# Designing a minibinder for a Vibrionaceae GNAT family N-acetyltransferase

Target sequence: MYSIETAFINHVERLVEIQISAFSNDRQSCGSGPPGYDSSEHQRACLENYFYFVIKGAKEVVGGFYYSVDEERLQLIRLHIEPSYQCQGLGKMVLDYLVKQVSSGFHIELETPTFNTAAHRFYEGMAFTRLKLSTMTQAVSLRIECWSNQLRSHTNV

Starting binder: MFRFSSSKELKDYALRQLKRQISNAFERRLDGTADPEKREKMRRVKEEFVDEARDAIAEVRDSDDEEELDFSIPSVQTSILRRFIRSLRKVQ

Predicted complex (target, then binder):
Amino acid sequence: MYSIETAFINHVERLVEIQISAFSNDRQSCGSGPPGYDSSEHQRACLENYFYFVIKGAKEVVGGFYYSVDEERLQLIRLHIEPSYQCQGLGKMVLDYLVKQVSSGFHIELETPTFNTAAHRFYEGMAFTRLKLSTMTQAVSLRIECWSNQLRSHTNV
Amino acid sequence: MFRFSSSKELKDYALRQLKRQISNAFERRLDGTADPEKREKMRRVKEEFVDEARDAIAEVRDSDDEEELDFSIPSVQTSILRRFIRSLRKVQ
């Protein structure tokens, strides 16, 4: 039903549309969504600078995510899902995809704003642990370490 | 419909992205390294990993299934970039 596919230039306008919708509460809470969420030019630069993917449903793109890679870490920079498609397991699907791509001892990290309690509950439900509260960015850093058991996952059921 | 006409086009795109990421990681670390001998070693490591990136992307099994390539190619890219960054740290 849903697939993860490489993002290309023709996805940019839809990805901006999704982000404007998905981060509308951030705008109300702190006056803005995250950097470049409403800018096609910024999102084009993200395609060039990061590993960027779309989440595709039967008829349309419904979300996107992008990340960078450092030493022993994959930094998930943004995960955005069209509001009407949220709470349907797409966030988990993305995290499972990322975990399957990395080896043991590699970990996935991200930051999320302190005010976004729904995101905190979601990532903690996925076994992320809190690393640090940043008072300068008002964000929480979270990490999950990828172990061999998690990489193989219990797919035998 | 395919976003590219062949798996070769997708692989070419992926190699360009990986080279860009290698270059970005290289420049960031080169700025923090003053020793001329270490800087030259870092350039050699970069050249080796660009060659390895080319070979590794080319060796990804060709497939008409876009989902299969959309999984396998990013896995290779991530693996190469991670090992490159670790190799640069060992030189620094």

All structures and binding outcomes here come from computation, and none has been measured.

## Round 1: E67S/F71R

In helix 3 of the binder, E67 grazes target S3, and F71 rests against target Y97, K100 and Q101. Next to the starting sequence, the E67S/F71R variant is predicted to bind about equally well and is set aside. S67 brushes target E5, while R71 finds no lasting partner. The aromatic contacts may be dispensable.

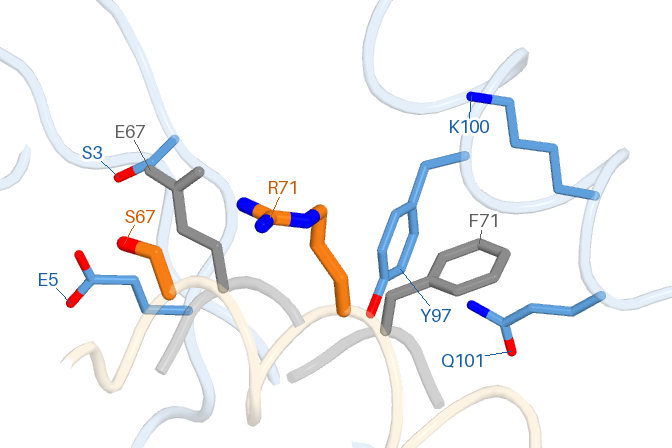
E67S/F71R near target S3, E5, Y97, K100 and Q101, with old side chains gray, new ones orange and target residues blue. In every panel, a dashed line is a polar contact in that particular model; the discussion ignores those that don't recur across predictions.

## Round 2: D70H

Binder D70, in helix 3, hydrogen-bonds to target T6 and lies against the like-charged target E5. The predicted effect of D70H on binding is favorable, and this variant becomes the parent sequence. H70 keeps the hydrogen bonds and adds close contact with T6. A largely neutral imidazole probably relieves the repulsion while still satisfying the polar partner.

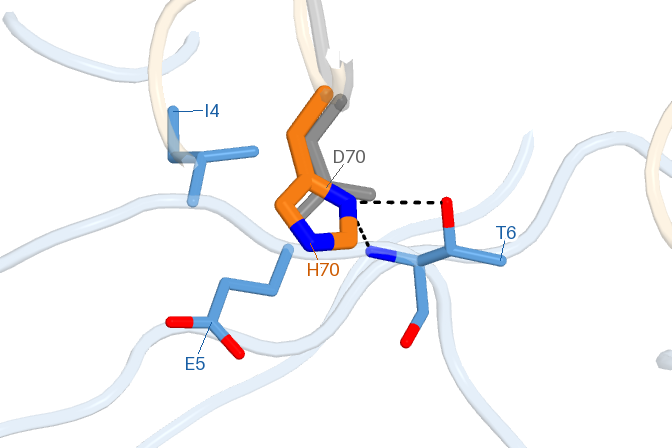
D70H with target I4, E5 and T6.

## Round 3: P74E/R82W

Binder P74 touches target F53. Farther along helix 3, R82 contacts target E71 and F106 and hydrogen-bonds to target S103. Carrying P74E/R82W, the binder is predicted to bind far worse than the parent sequence, which stays. The model cannot place it reliably, so its contacts are unknown. A charge against F53 or a bulky indole near S103 could be responsible.

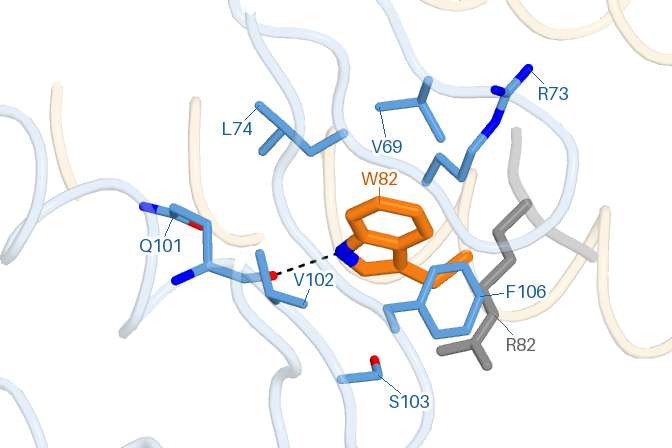
R82W with nearby target residues, including V69, S103 and F106.

## Round 4: F2L

Binder F2, in the N-terminal loop, only skims target N10. F2L leaves predicted affinity about as it is and is not retained. Leucine sits more snugly against N10, but this peripheral contact seems to matter little.

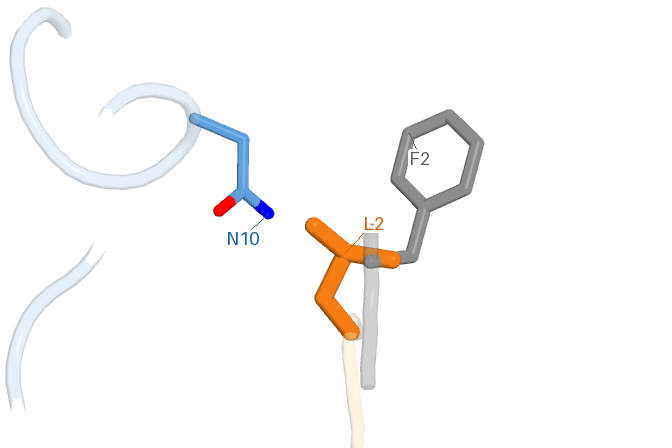
F2L beside target N10.

## Round 5: H70K

Binder H70 lies against target E5 and T6, hydrogen-bonding to the side chain and backbone of T6. The H70K variant shows a loss in computed affinity and is discarded. K70 retains only a backbone hydrogen bond to target Y97. Although lysine complements the charge of E5, fit against this strand appears to matter more.

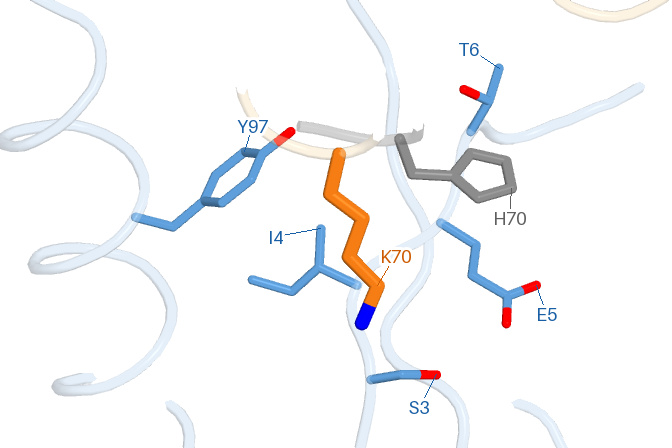
H70K with target S3, I4, E5, T6 and Y97.

## Round 6: F71L/R82V

Binder F71 meets target Y97, K100 and Q101, while binder R82 reaches target E71, S103 and F106. Relative to the parent sequence, F71L/R82V makes the modelled interaction weaker and is dropped. L71 loses Q101, and V82 touches only F106. Since position 71 tolerated arginine in round 1, the short, nonpolar valine is the likelier cause, though it is not tested alone.

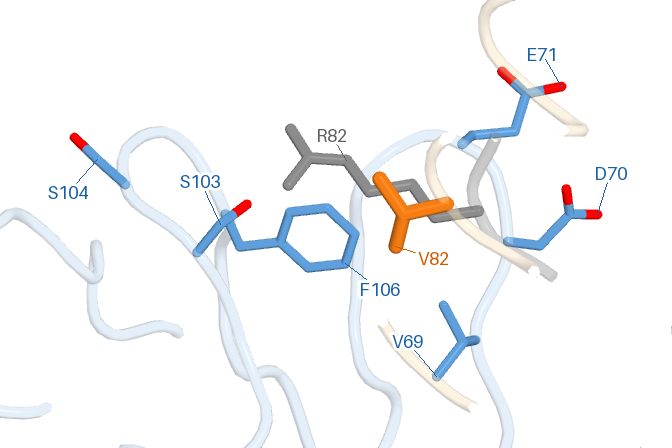
R82V with target V69, E71, S103 and F106.

## Round 7: Y13H/H70G

Binder Y13, in helix 1, covers target T6 and F8 and hydrogen-bonds to the backbone of target A7. Binder H70 engages target E5 and T6. Next to the parent sequence, Y13H/H70G is predicted to bind far worse and is rejected. H13 keeps T6 and F8 but loses the A7 bond, and G70 gives up both E5 and T6. Weakening adjacent holds on the target, with glycine perhaps also loosening helix 3, may explain the large drop.

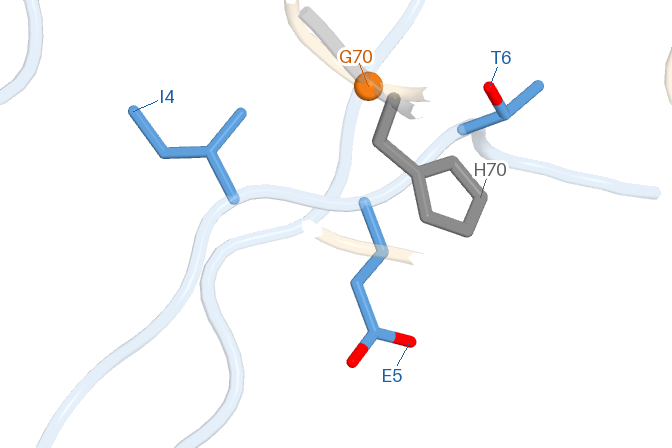
H70G with target I4, E5 and T6.

## Round 8: R28K/I73L

Neither binder R28, in helix 1, nor I73, in helix 3, has a persistent target contact. The computed effect of R28K/I73L is favorable, and both substitutions enter the parent sequence. The new residues also lack lasting partners, although binder L81 gains contact with target V69. The contacts do not clearly explain the gain; a subtle change in helix packing is possible.

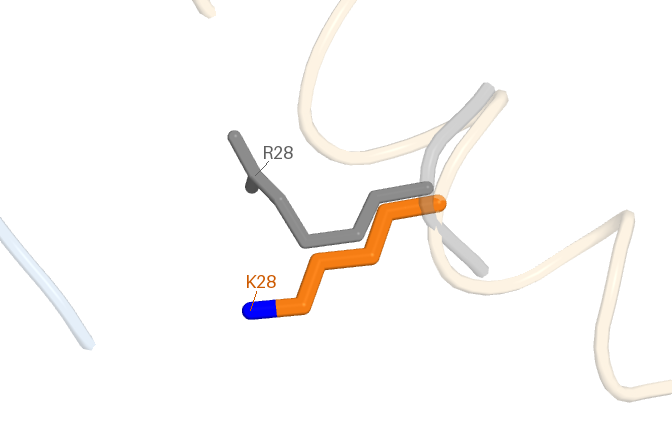
R28K, with no target residue close enough to be drawn.

## Round 9: R82L/R89Q

Binder R82 hydrogen-bonds to target S103 and the backbone of target E71, while R89, later in helix 3, forms a salt bridge with E71. Carrying R82L/R89Q, the binder is expected to bind worse, so the parent sequence stands. L82 lies against target V69 and F106, and Q89 hydrogen-bonds to E71. Nonpolar contact and an uncharged bond apparently cannot replace what the arginines jointly supply.

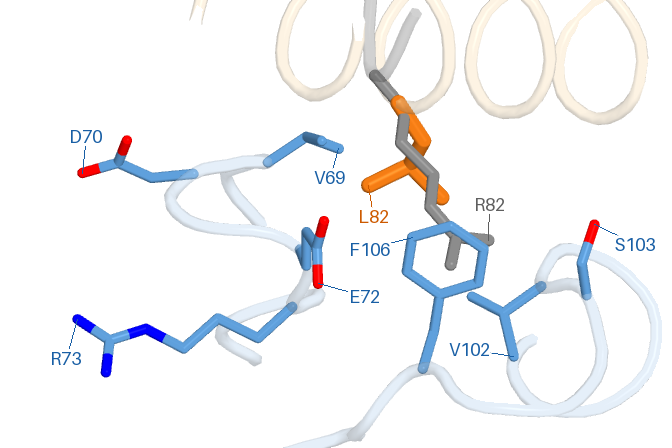
R82L with target V69, E72, S103 and F106.

## Round 10: H70G/S75G

Binder H70 holds target E5 and T6, and S75, in the same helix, lightly touches target Q101. H70G/S75G greatly weakens predicted affinity and is discarded. G75 makes a backbone hydrogen bond to Q101, but G70 again loses E5 and T6. The resemblance to round 7 points to position 70, though a second glycine could further destabilize the helix.

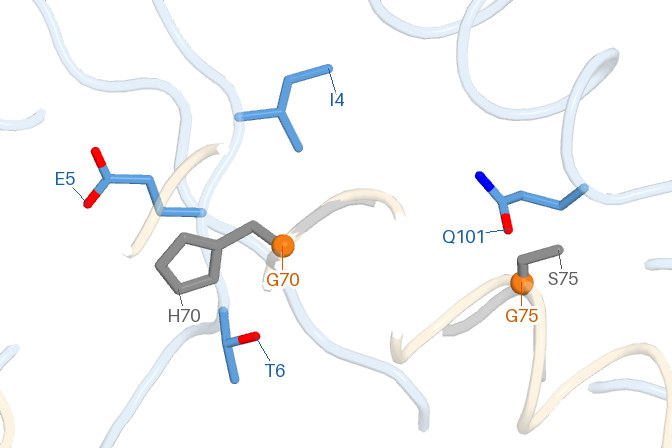
H70G/S75G with target I4, E5, T6 and Q101.

## Round 11: Q21M/F71M

Binder Q21, in helix 1, touches target F51 and hydrogen-bonds to the backbone of target N49. Binder F71 contacts target Y97, K100 and Q101. The Q21M/F71M variant shows little change in computed affinity and is not adopted. M21 lies against target Y50 and F51, and M71 keeps Y97 and K100. Added nonpolar contact may offset the lost hydrogen bond.

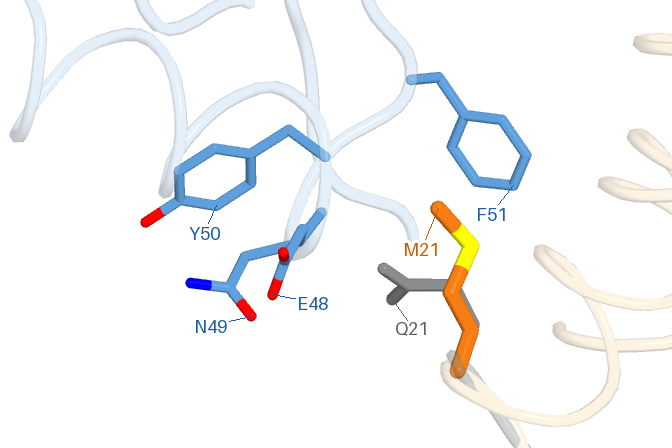
Q21M with target E48, N49, Y50 and F51.

## Round 12: Q17L/R89Y

Binder Q17, in helix 1, meets target F51 and hydrogen-bonds to the backbone of target Y50. Binder R89 pairs with target E71. Q17L/R89Y makes the modelled interaction neither clearly stronger nor weaker, and the parent sequence remains. L17 keeps only F51, Y89 has no stable partner, and binder R86 gains a hydrogen bond to the E71 backbone. The salt bridge seems expendable, which shifts suspicion for round 9 toward R82L.

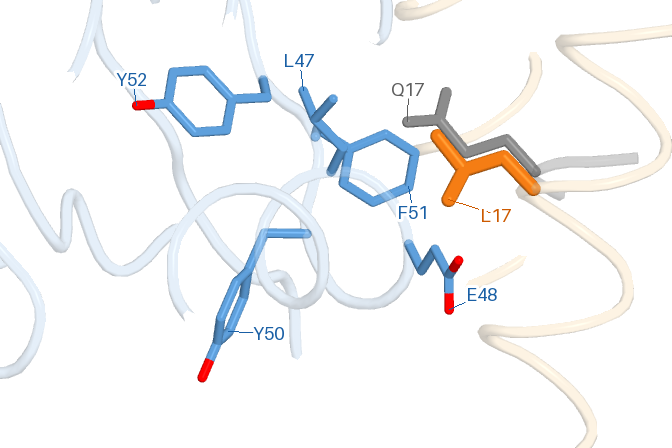
Q17L with target L47, Y50 and F51.

## Round 13: R82Y/R86I

Binder R82 spans target E71, S103 and F106, while R86, a turn away, grazes E71. Next to the parent sequence, R82Y/R86I is predicted to bind worse and is dropped. Both new residues touch target E72, and Y82 retains F106, but the arginine's hydrogen bonds vanish. Binder I85 also shifts from target D70 and E71 to V69. Tyrosine probably cannot reproduce the bonding geometry of a guanidinium group.

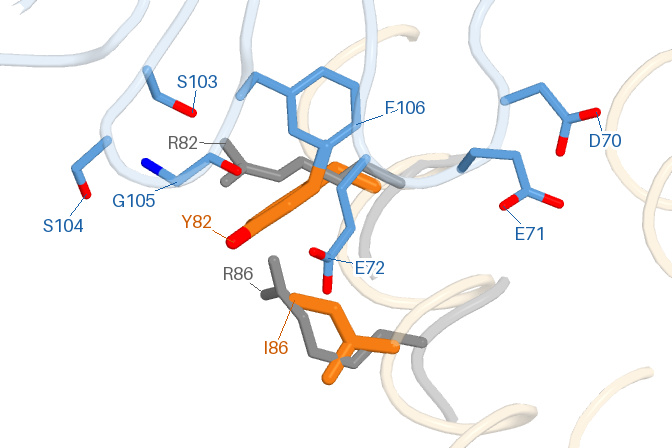
R82Y/R86I with target E71, E72, S103 and F106.

## Round 14: F71Y

Binder F71 sits against the target helix bearing Y97, K100 and Q101. The predicted effect of F71Y is roughly neutral, and it is not kept. Y71 contacts only Y97, while binder P74 picks up Q101. This agrees with position 71 being permissive.

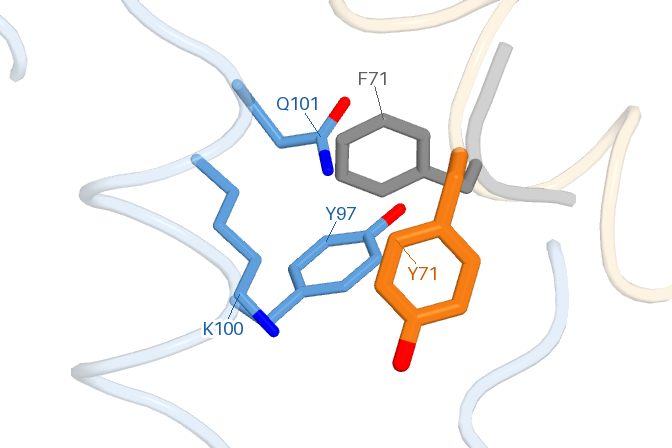
F71Y with target Y97, K100 and Q101.

## Round 15: R29Q

Binder R29, in helix 1, forms a salt bridge with target D70. Carrying R29Q, the binder is expected to bind much like the parent sequence, which is retained. Q29 has no lasting contact, but binder R89 now pairs with target D70, perhaps compensating.

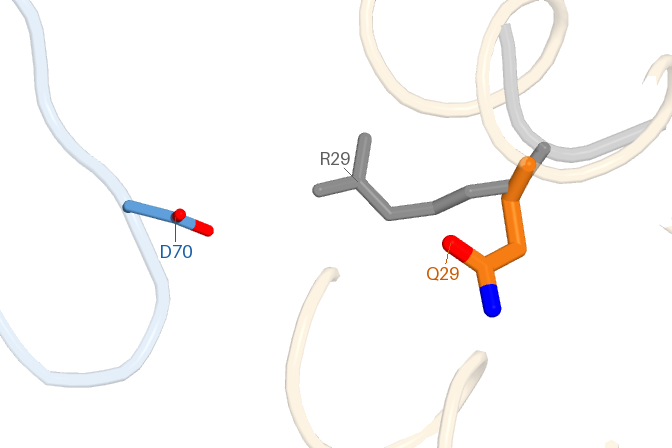
R29Q near target D70.

## Round 16: R86M

Binder R86 makes only glancing contact with target E71. R86M leaves predicted affinity essentially unchanged and is set aside. Methionine finds no regular partner. Tolerance here suggests that R82Y was the costlier substitution in round 13.

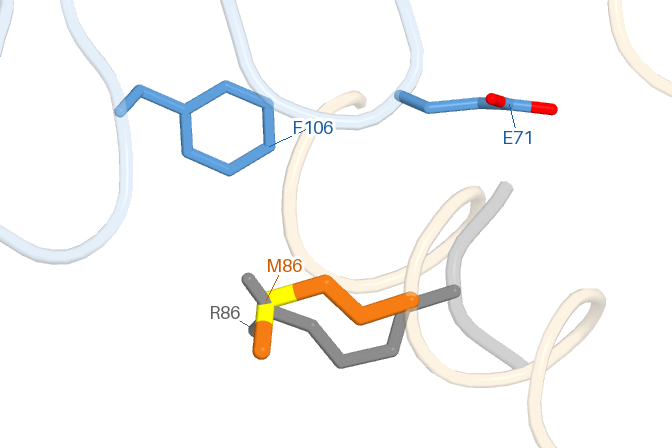
R86M near target E71 and F106.

## Round 17: Q17N/P74A

Binder Q17 touches target F51 and bonds to the target Y50 backbone, while P74 rests against target F53. The Q17N/P74A variant shows a gain in computed affinity and becomes the parent sequence. Both aromatic contacts persist, and N17 now hydrogen-bonds to the backbone of target L47. Binder Q21 moves its backbone partner from target N49 to E48, and binder T78 gains a hydrogen bond to target Q101. The shorter amide may fit better, or removing proline may regularize helix 3; their contributions cannot be separated.

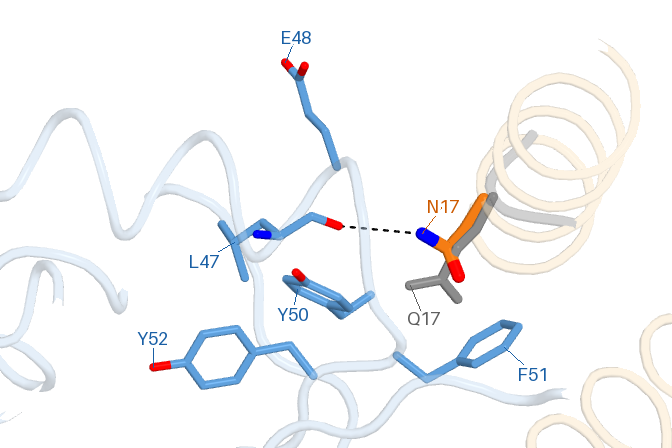
Q17N with target L47, E48, Y50 and F51.

## Round 18: F4L/L81F

Binder F4, in the N-terminal loop, touches target F8, and L81, in helix 3, lies against target F51 and V69. Relative to the parent sequence, F4L/L81F makes the modelled interaction weaker and is rejected. Both positions keep their partners, but binder N17 loses F51. The larger F81 may crowd this patch, or L4 may cover F8 less well.

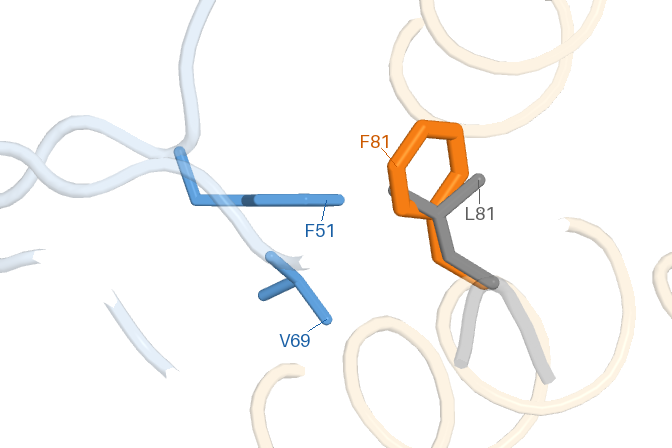
L81F with target F51 and V69.

## What the target wants from a binder

The best design carries Q17N/R28K/D70H/I73L/P74A and is predicted to bind far better than the starting binder.

Final sequence: MFRFSSSKELKDYALRNLKRQISNAFEKRLDGTADPEKREKMRRVKEEFVDEARDAIAEVRDSDDEEELHFSLASVQTSILRRFIRSLRKVQ

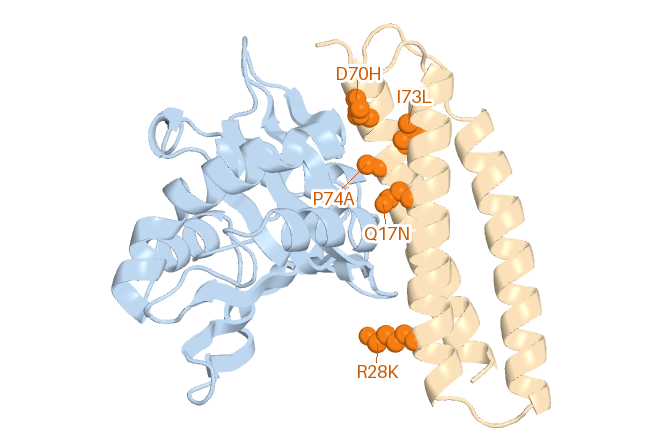
The final complex, with the target pale blue, the binder pale orange and side chains that differ from the start as orange spheres.

The predictions favor histidine at binder position 70, where it fits against target E5 and hydrogen-bonds to T6. Aspartate and lysine fare worse, and both glycine variants far worse. They also favor keeping binder R82, which combines contact with target F106 and hydrogen bonds to S103 and E71. Every variant replacing it loses predicted affinity, although each carries a second substitution.

Around target F51, F53 and V69, the favored binder has modest nonpolar side chains, A74 and L81, with the amides N17 and Q21 bonding to nearby target backbone. Binder F4 and Y13 cover target F8. Evidence for these choices, and for K28 and L73, comes only from paired substitutions. Binder positions 2, 29, 71 and 86 appear tolerant, and individual salt bridges to target D70 and E71 seem optional.

The predictions argue against glycine at binder position 70, hydrophobic or aromatic replacements for R82, and, more tentatively, charge at 74 or extra bulk at 81.